# A minibinder for UPF0102 protein HLUCCO07_13535

The target is UPF0102 protein HLUCCO07_13535, from Rhodobacterales.

Target sequence: MTVQDKDKTLDDAIAEPACRSRGRRAHIAGALAEEQVMRHYAARGLRVVHRRWRGSRGEIDLVLRDGDAVVFVEVKSAPTHARAIESLRPAQAGRIRSAAQEFLGGELRGELTEMRLDVALVDGRGVVEVLENALADF

Starting binder sequence: NARARRTYDPHKLHRKGLRQLLRRKSAPNGGFISEQDFEDTRAQIEEKFGPEPGAQFRALWDRLGGRMSIEDFSAFLDQLGAAQDAAYAAAQ

Predicted complex (target, then binder):
Amino acid sequence: MTVQDKDKTLDDAIAEPACRSRGRRAHIAGALAEEQVMRHYAARGLRVVHRRWRGSRGEIDLVLRDGDAVVFVEVKSAPTHARAIESLRPAQAGRIRSAAQEFLGGELRGELTEMRLDVALVDGRGVVEVLENALADF
Amino acid sequence: NARARRTYDPHKLHRKGLRQLLRRKSAPNGGFISEQDFEDTRAQIEEKFGPEPGAQFRALWDRLGGRMSIEDFSAFLDQLGAAQDAAYAAAQ
Repeated sequence: MTVQDKDKTLDDAIAEPACRSRGRRAHIAGALAEEQVMRHYAARGLRVVHRRWRGSRGEIDLVLRDGDAVVFVEVKSAPTHARAIESLRPAQAGRIRSAAQEFLGGELRGELTEMRLDVALVDGRGVVEVLENALADF
Repeated sequence: NARARRTYDPHKLHRKGLRQLLRRKSAPNGGFISEQDFEDTRAQIEEKFGPEPGAQFRALWDRLGGRMSIEDFSAFLDQLGAAQDAAYAAAQ
């Protein structure tokens, strides 16, 4: 069981990414974009409950709550918001939807839980634009 | 095959994303697309969909005198999408 290791190293993993040198730079850049997105949602009253939640069907960048509703977020960054959209892939959307359904299986009401699947776009200036429920139809 | 039927044309995904993005960005500007957002979007249309759609988008912007509404943009995407959807279906 690696639960205690993950609990003890969560702050270390965030502060000291355990990656190869190229992967470390990409991991750090992705972590910054995720942090900017988390601040964006927090200013709107949503609470972050998981970062990089890992299910058997895939990984979700952010899981948030808006009261009893659950918001699943994919974070994309690029020099412009328009370019960030280019990285969306149908297969990735499918994996995110599958992972979200797995998460909801652990909720008290399961599939009755209100939820949405957002894409958060971060540009080169750190400006966040959220496309609410953008992955719902994929 | 139900999962195969869920496979989405990536052009449709990108068009949906661009439409949603510009709807959000144009709202505080009275429903009009800023010059910066036009150019960012034109560059992405050209890169993703080719030089002809990019040139068509610029021609539309110029014809509207640089005053393109989100509705004008949405109509452009509908026309582009019809052509792309027909090409995608023919390739299946």

All structures and binding outcomes here are predicted by computation, and none has been measured.

## The middle of binder helix 2

Step 1 applies L13A and D40E to the starting binder, our initial baseline. Binder Leu13, in helix 2, rests against target Leu88, Arg89, Pro90 and Phe138, while Asp40, in binder helix 3, touches target Thr80. The variant is predicted to bind far worse. Glu40 keeps its partner, but Ala13 reaches only target Phe138. Lost nonpolar packing is the likely cause, although the mutations are not tested separately.

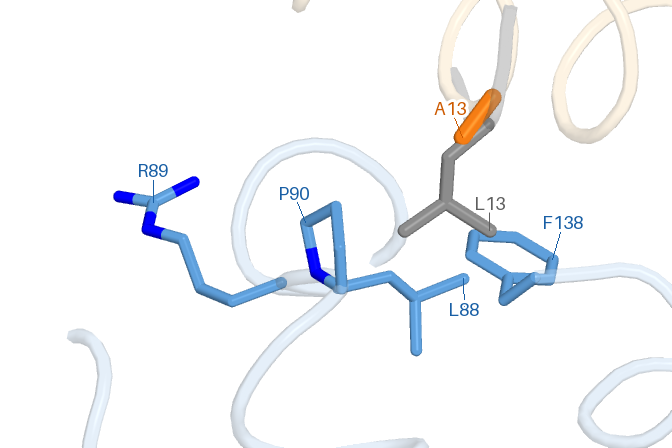
L13A is shown with the old side chain in gray, the new one in orange, and target Leu88, Arg89, Pro90 and Phe138 in blue. In every panel, a dashed line is a polar contact in that particular model; the text goes by what most predictions agree on, which may be fewer bonds.

Step 2 makes G17L, one turn along helix 2, where glycine only grazes target Ile85 and Leu131. The mutation greatly boosts predicted affinity and joins the baseline. Leu17 packs against both residues, probably filling a hydrophobic gap between a target helix and strand. Leucine also favors a helical backbone more than glycine does.

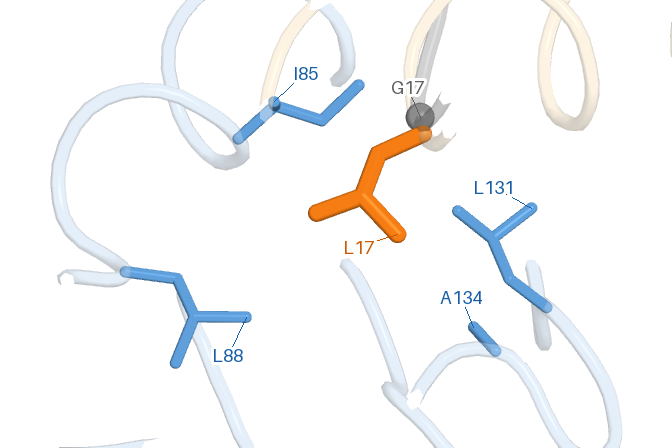
G17L is shown with target Ile85, Leu88, Leu131 and Ala134.

Step 3 tries L13Y, replacing a leucine that now contacts target Leu88, Pro90 and Phe138. The prediction is sharply reduced binding. Tyr13 leaves Pro90, reaches target Ile85 and Leu131, and hydrogen bonds to the backbone of target Ala134. The binder shifts and loses backbone hydrogen bonds made by its His14 and Lys16, suggesting that the ring fits only at its neighbors' expense.

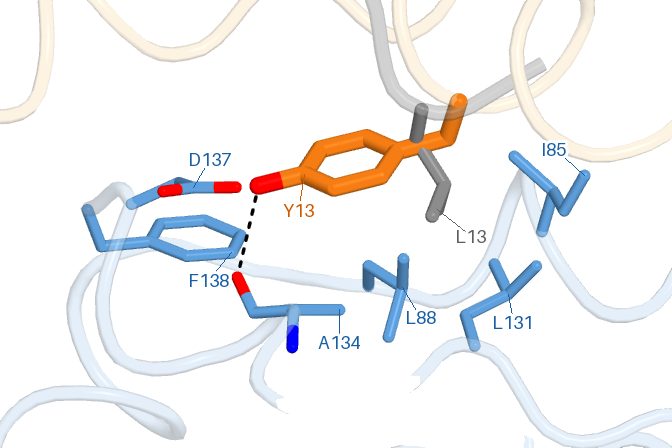
L13Y is shown near target Ile85, Leu88, Leu131, Ala134 and Phe138, with the old binder overlaid on the new pose.

## Helix 2 and the target's C-terminal stretch

Step 4 combines R3E and L21W. Binder Arg3, in helix 1, lies near the like-charged target Arg97, and binder Leu21 nestles among target His81, Ile85, Leu121, Glu129 and Leu131. This variant is expected to bind much less well. Glu3 has no lasting contact, Trp21 trades target Glu129 for Ala82, and binder Lys25 loses its hydrogen bond to target His81. Tryptophan may be too bulky, but either mutation could contribute.

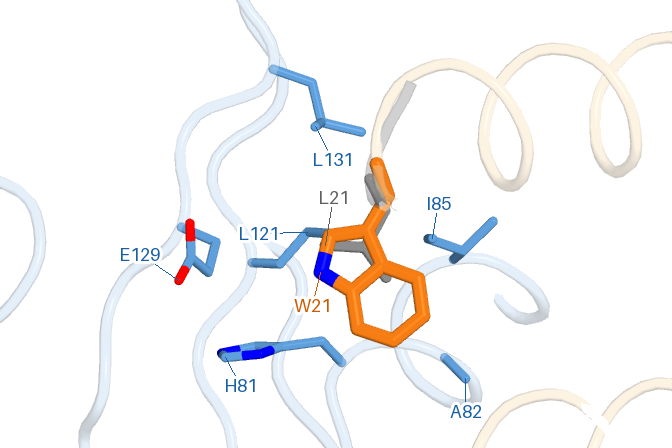
L21W is shown with target His81, Ala82, Ile85, Leu121, Glu129 and Leu131.

Step 5 replaces the same leucine alone, with L21Y. The mutation compromises predicted affinity. Tyr21 keeps leucine's partners and hydrogen bonds to target His81, while binder Lys25 loses its own bond to that residue. The polar ring seems merely to exchange one bond for another, at a site better shaped for leucine.

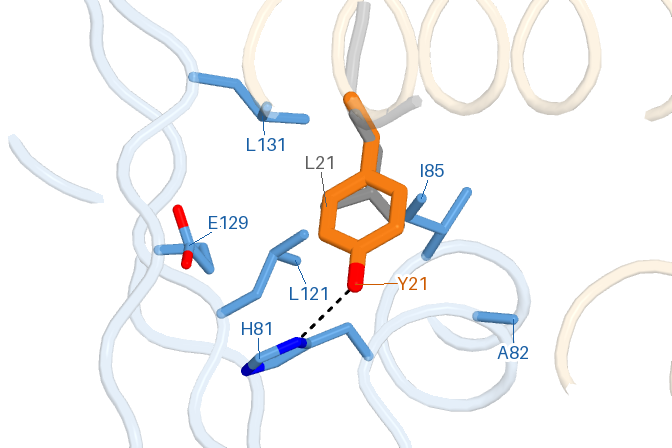
L21Y is shown with target His81, Ala82, Ile85, Leu121, Glu129 and Leu131.

Step 6 makes K16M, removing a lysine that hydrogen bonds to the backbone of target Ala134. The computed result is reduced binding. Met16 lies against target Phe138, but its side chain cannot donate a hydrogen bond, and the packing apparently fails to compensate.

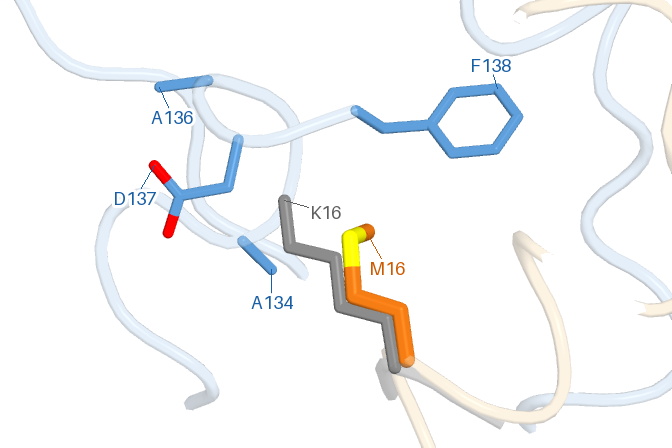
K16M is shown with target Ala134, Ala136, Asp137 and Phe138.

Step 7 introduces R24F. Binder Arg24 forms a salt bridge with target Glu129 and a hydrogen bond to the backbone of target Val130. The variant binds far worse in the prediction. Phe24 simply leans on Glu129, which suggests that this strand needs a charged hydrogen bond donor opposite it.

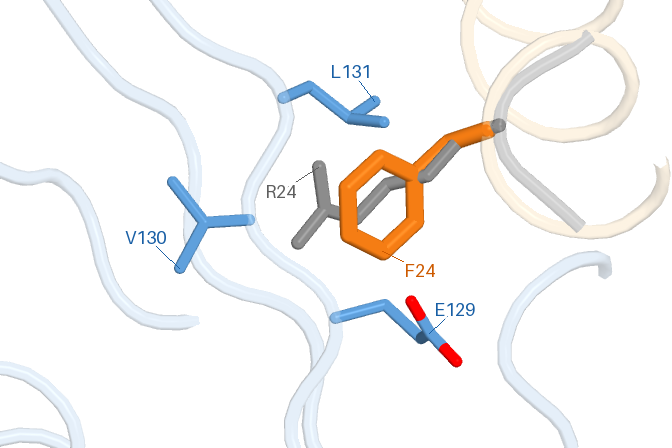
R24F is shown with target Glu129, Val130 and Leu131.

Step 8, L21H, returns to the leucine between the target's helix and strands. The mutation severely compromises modelled affinity. His21 touches target Ile85 and hydrogen bonds to Glu129, but loses His81, Leu121 and Leu131. Like the other rings tried here, it costs binder Lys25 its hydrogen bond, so leucine's shape probably matters along with its hydrophobicity.

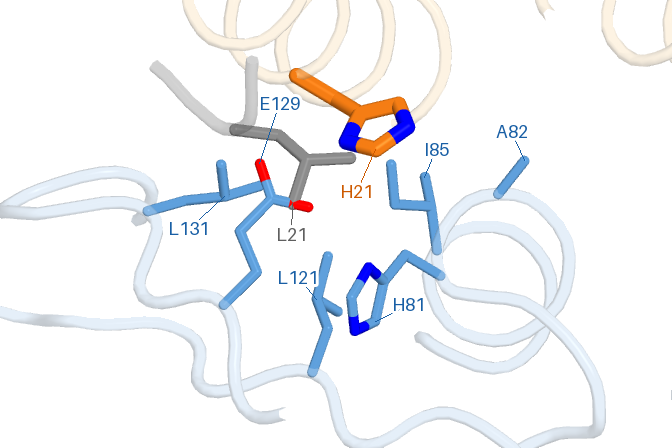
L21H is shown with target His81, Ala82, Ile85, Leu121, Glu129 and Leu131.

## The binder's N-terminal segment and helix 2

Step 9 makes T7V in the loop after helix 1, where threonine just brushes target Phe138. The prediction is essentially unchanged binding, and the baseline stands. Val7 makes no persistent contact, as befits a peripheral position.

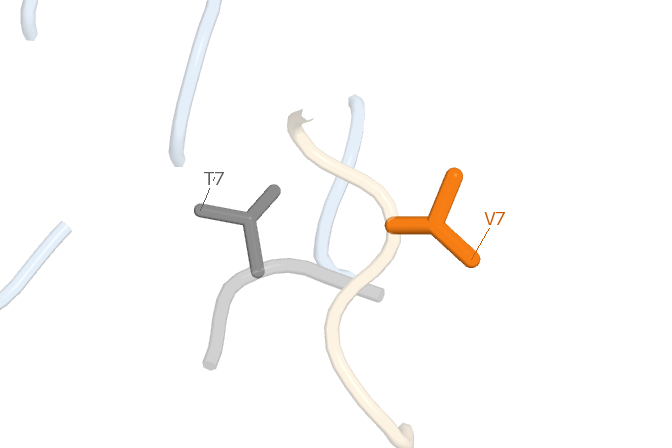
T7V is shown with the old binder overlaid on the new pose and no target residue close enough to draw.

Step 10 pairs R6I with L17F. Binder Arg6, in helix 1, has no regular partner, whereas binder Leu17 sits on target Ile85 and Leu131. The variant is predicted to bind far more weakly. Ile6 skims target Phe138, and Phe17 meets target His81, Ile85 and Glu129. The binder moves, pulling its Leu13 off target Leu88 and Pro90. An overfilled gap at position 17 is plausible, though L17F is not tested alone.

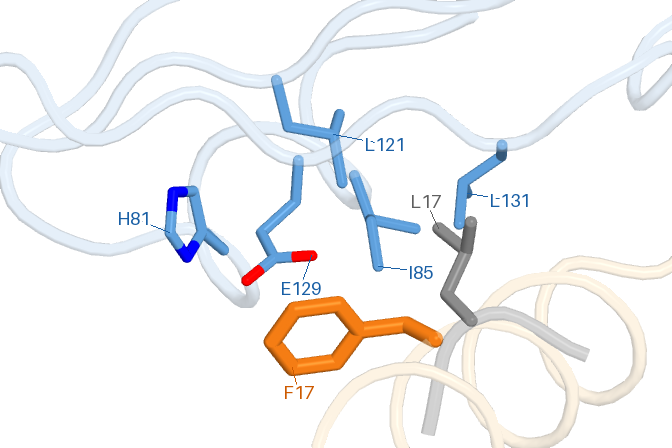
L17F is shown near target His81, Ile85, Leu121, Glu129 and Leu131, with the old binder overlaid on the new pose.

Step 11 tests L18K, at a helix 2 leucine that touches target Ile85. The mutation heavily compromises expected affinity. Lys18 hardly reaches target Ala82 and Ile85, and the binder changes position. A charged side chain is probably a poor match for this nonpolar patch.

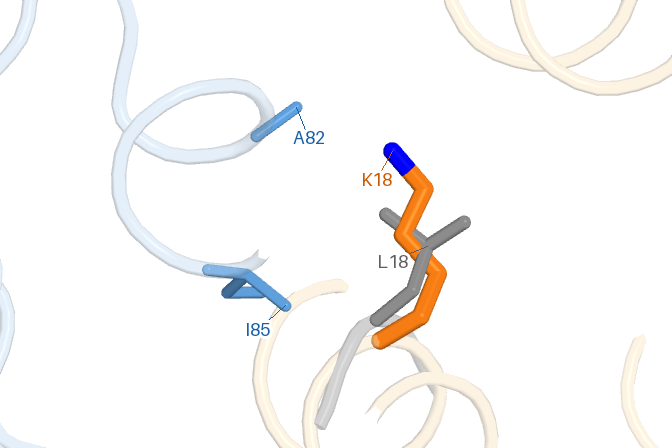
L18K is shown with target Ala82 and Ile85.

Step 12 combines R3K and D9G. Binder Arg3 lies near target Arg97, and Asp9, in the binder's loop, lightly touches target Pro90. The computed effect on binding is negligible, and neither mutation is kept. Neither new residue holds a contact, and binder Pro10 slips off Pro90 at little apparent cost.

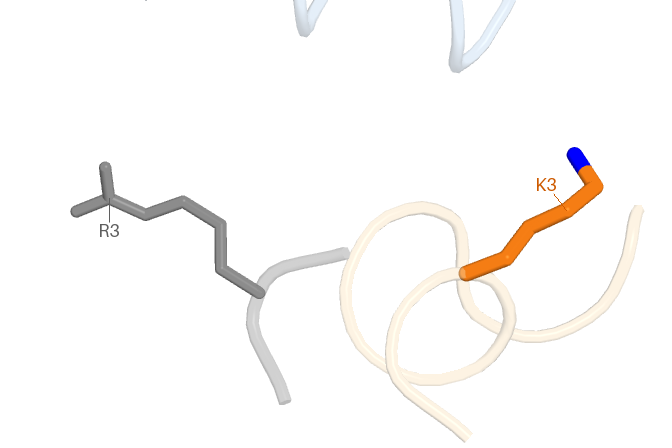
R3K, from the double mutant, is shown with the old binder overlaid on the new pose and no target residue within drawing range.

Step 13 makes R3K alone, again replacing the arginine near target Arg97. The variant is predicted to bind about as well as the baseline, which is retained. Lys3 finds no stable partner. Comparison with step 12 implies that D9G also matters little.

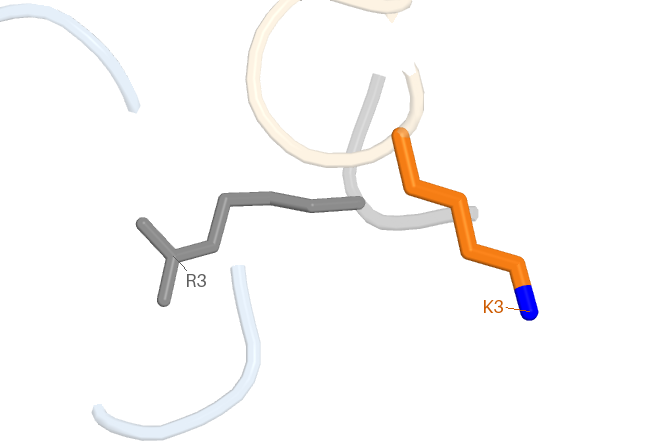
R3K alone is shown with the old binder overlaid on the new pose and no target residue near enough to draw.

Step 14 joins T7I, at the threonine grazing target Phe138, with L13I, at the leucine on target Leu88, Pro90 and Phe138. The mutations compromise predicted affinity. Ile7 has no lasting contact, while Ile13 loses target Leu88 and binder His14 loses its hydrogen bond to that residue's backbone. Isoleucine's branching near the main chain may fit position 13 poorly, though a contribution from T7I cannot be excluded.

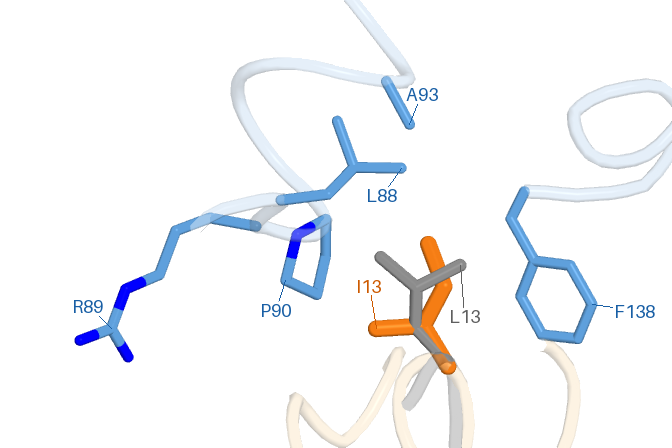
L13I is shown with target Leu88, Arg89, Pro90, Ala93 and Phe138.

Step 15 makes R6D and L18F, replacing an unpartnered arginine and a leucine that rests on target Ile85. The prediction is reduced binding. Neither new residue engages the target steadily, the pose changes, and binder Asp40 leaves target Thr80. As with L18K, losing leucine's packing may be responsible, but here the two mutations are confounded.

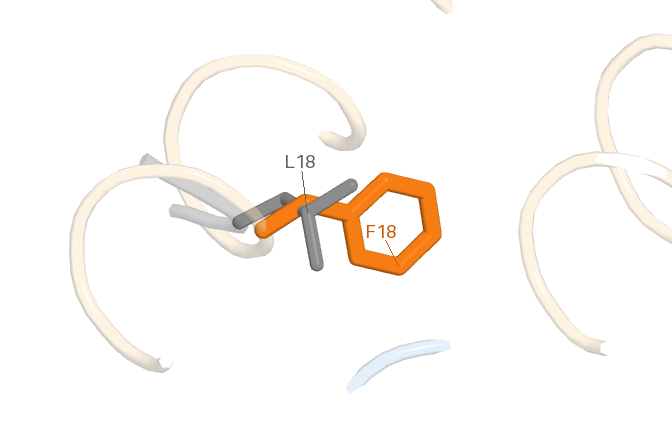
L18F is shown with the old binder overlaid on the new pose and no target residue close enough to draw.

## Binder helix 3 and the target helix

Step 16 introduces E47R in helix 3, where the glutamate sits near another negative charge, target Glu86. The variant is predicted to bind better and becomes the baseline. Arg47 packs against Glu86 and forms a salt bridge with it. Turning repulsion into attraction seems to outweigh the nearby positive charge of target Arg83.

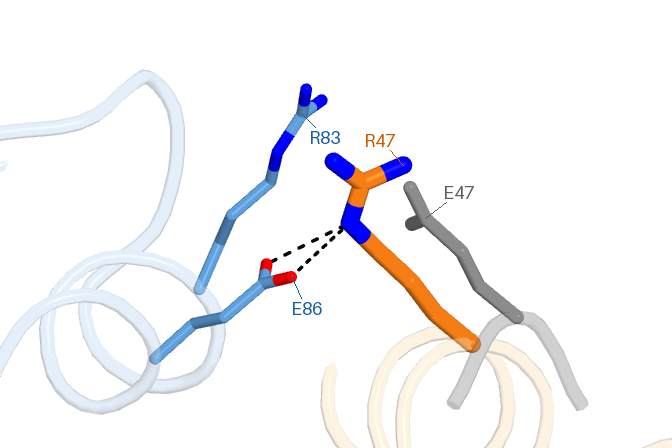
E47R is shown with target Arg83 and Glu86.

Step 17 combines Q20R and Q44Y. Binder Gln20, in helix 2, touches target Leu131 and Ala134 and hydrogen bonds to the backbone of Glu132. Binder Gln44, in helix 3, rests on target Ala82 and Arg83. The mutations compromise computed affinity. Arg20 keeps the hydrogen bond but loses Leu131, and Tyr44 adds contact with target Glu86. Lost packing at 20 or extra bulk at 44 could explain the result.

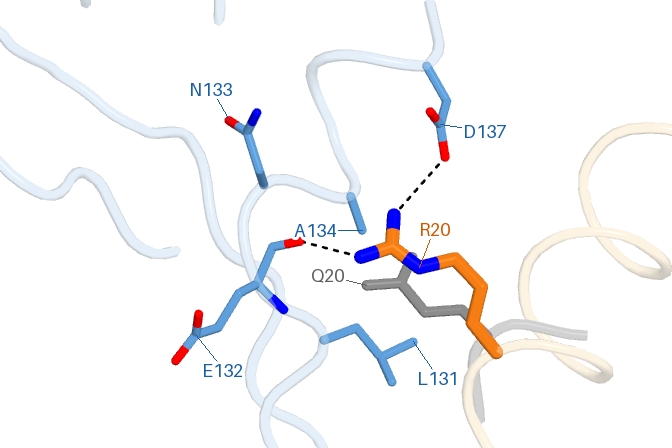
Q20R is shown with target Leu131, Glu132, Asn133, Ala134 and Asp137.

Step 18 pairs Q44S, at the glutamine on target Ala82 and Arg83, with K48L, at a helix 3 lysine lacking a steady partner. The prediction is enhanced binding, and both mutations are kept. Ser44 hydrogen bonds to target Glu86 and the backbone of Ala82, while Leu48 packs against Glu86. A small polar residue and a nonpolar neighbor may fit this helix more closely, but the credit belongs to the pair.

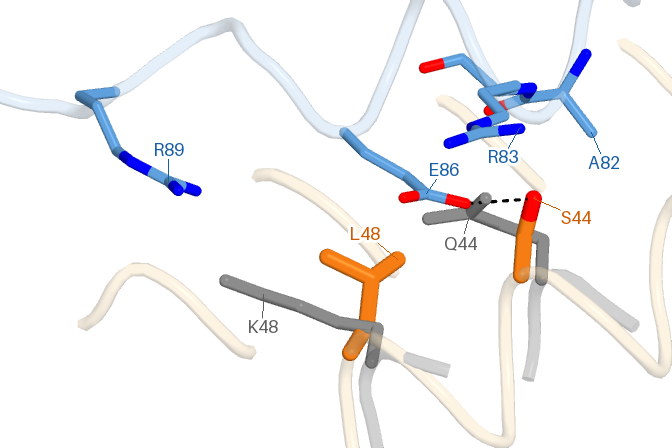
Q44S and K48L are shown with target Ala82, Arg83, Glu86 and Arg89.

## The whole interface

The best design of the series carries G17L, Q44S, E47R and K48L. It is predicted to bind far better than the start, and its interface is modelled with confidence.

Final binder sequence: NARARRTYDPHKLHRKLLRQLLRRKSAPNGGFISEQDFEDTRASIERLFGPEPGAQFRALWDRLGGRMSIEDFSAFLDQLGAAQDAAYAAAQ

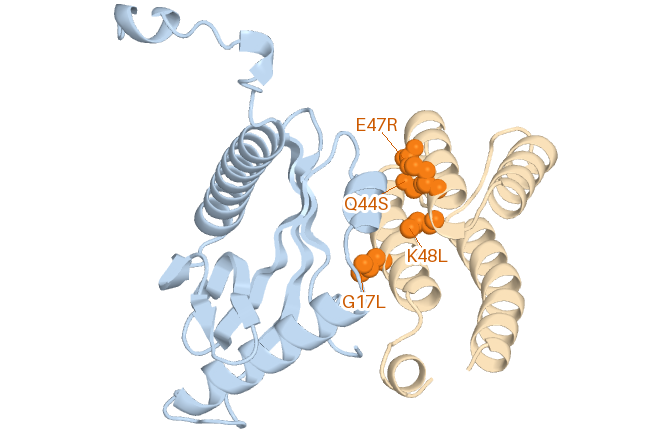
The final complex is shown with the target in pale blue, the binder in pale orange, and side chains that differ from the start as orange spheres.

The predictions favor leucines at binder positions 13, 17, 18 and 21, covering the nonpolar surface around target Ile85, Leu88, Pro90, Leu131 and Phe138. They disfavor glycine at 17, and every variant that replaces one of these leucines fares worse, whether the substitute is smaller, differently branched, aromatic or charged, although several also carry a second mutation.

Beside this core, the predictions favor hydrogen bond donors. Binder Lys16, Gln20 and Arg24 reach the target backbone, with Lys16 also pairing with target Asp137 and Arg24 with target Glu129. Nonpolar replacements at 16 and 24 are disfavored, while binder positions 3, 7 and 9 tolerate some change without predicted gain.

On helix 3, the predictions favor side chains that complement target Glu86: a positive charge rather than a negative one at 47, and a small hydrogen bonding residue at 44 together with leucine at 48.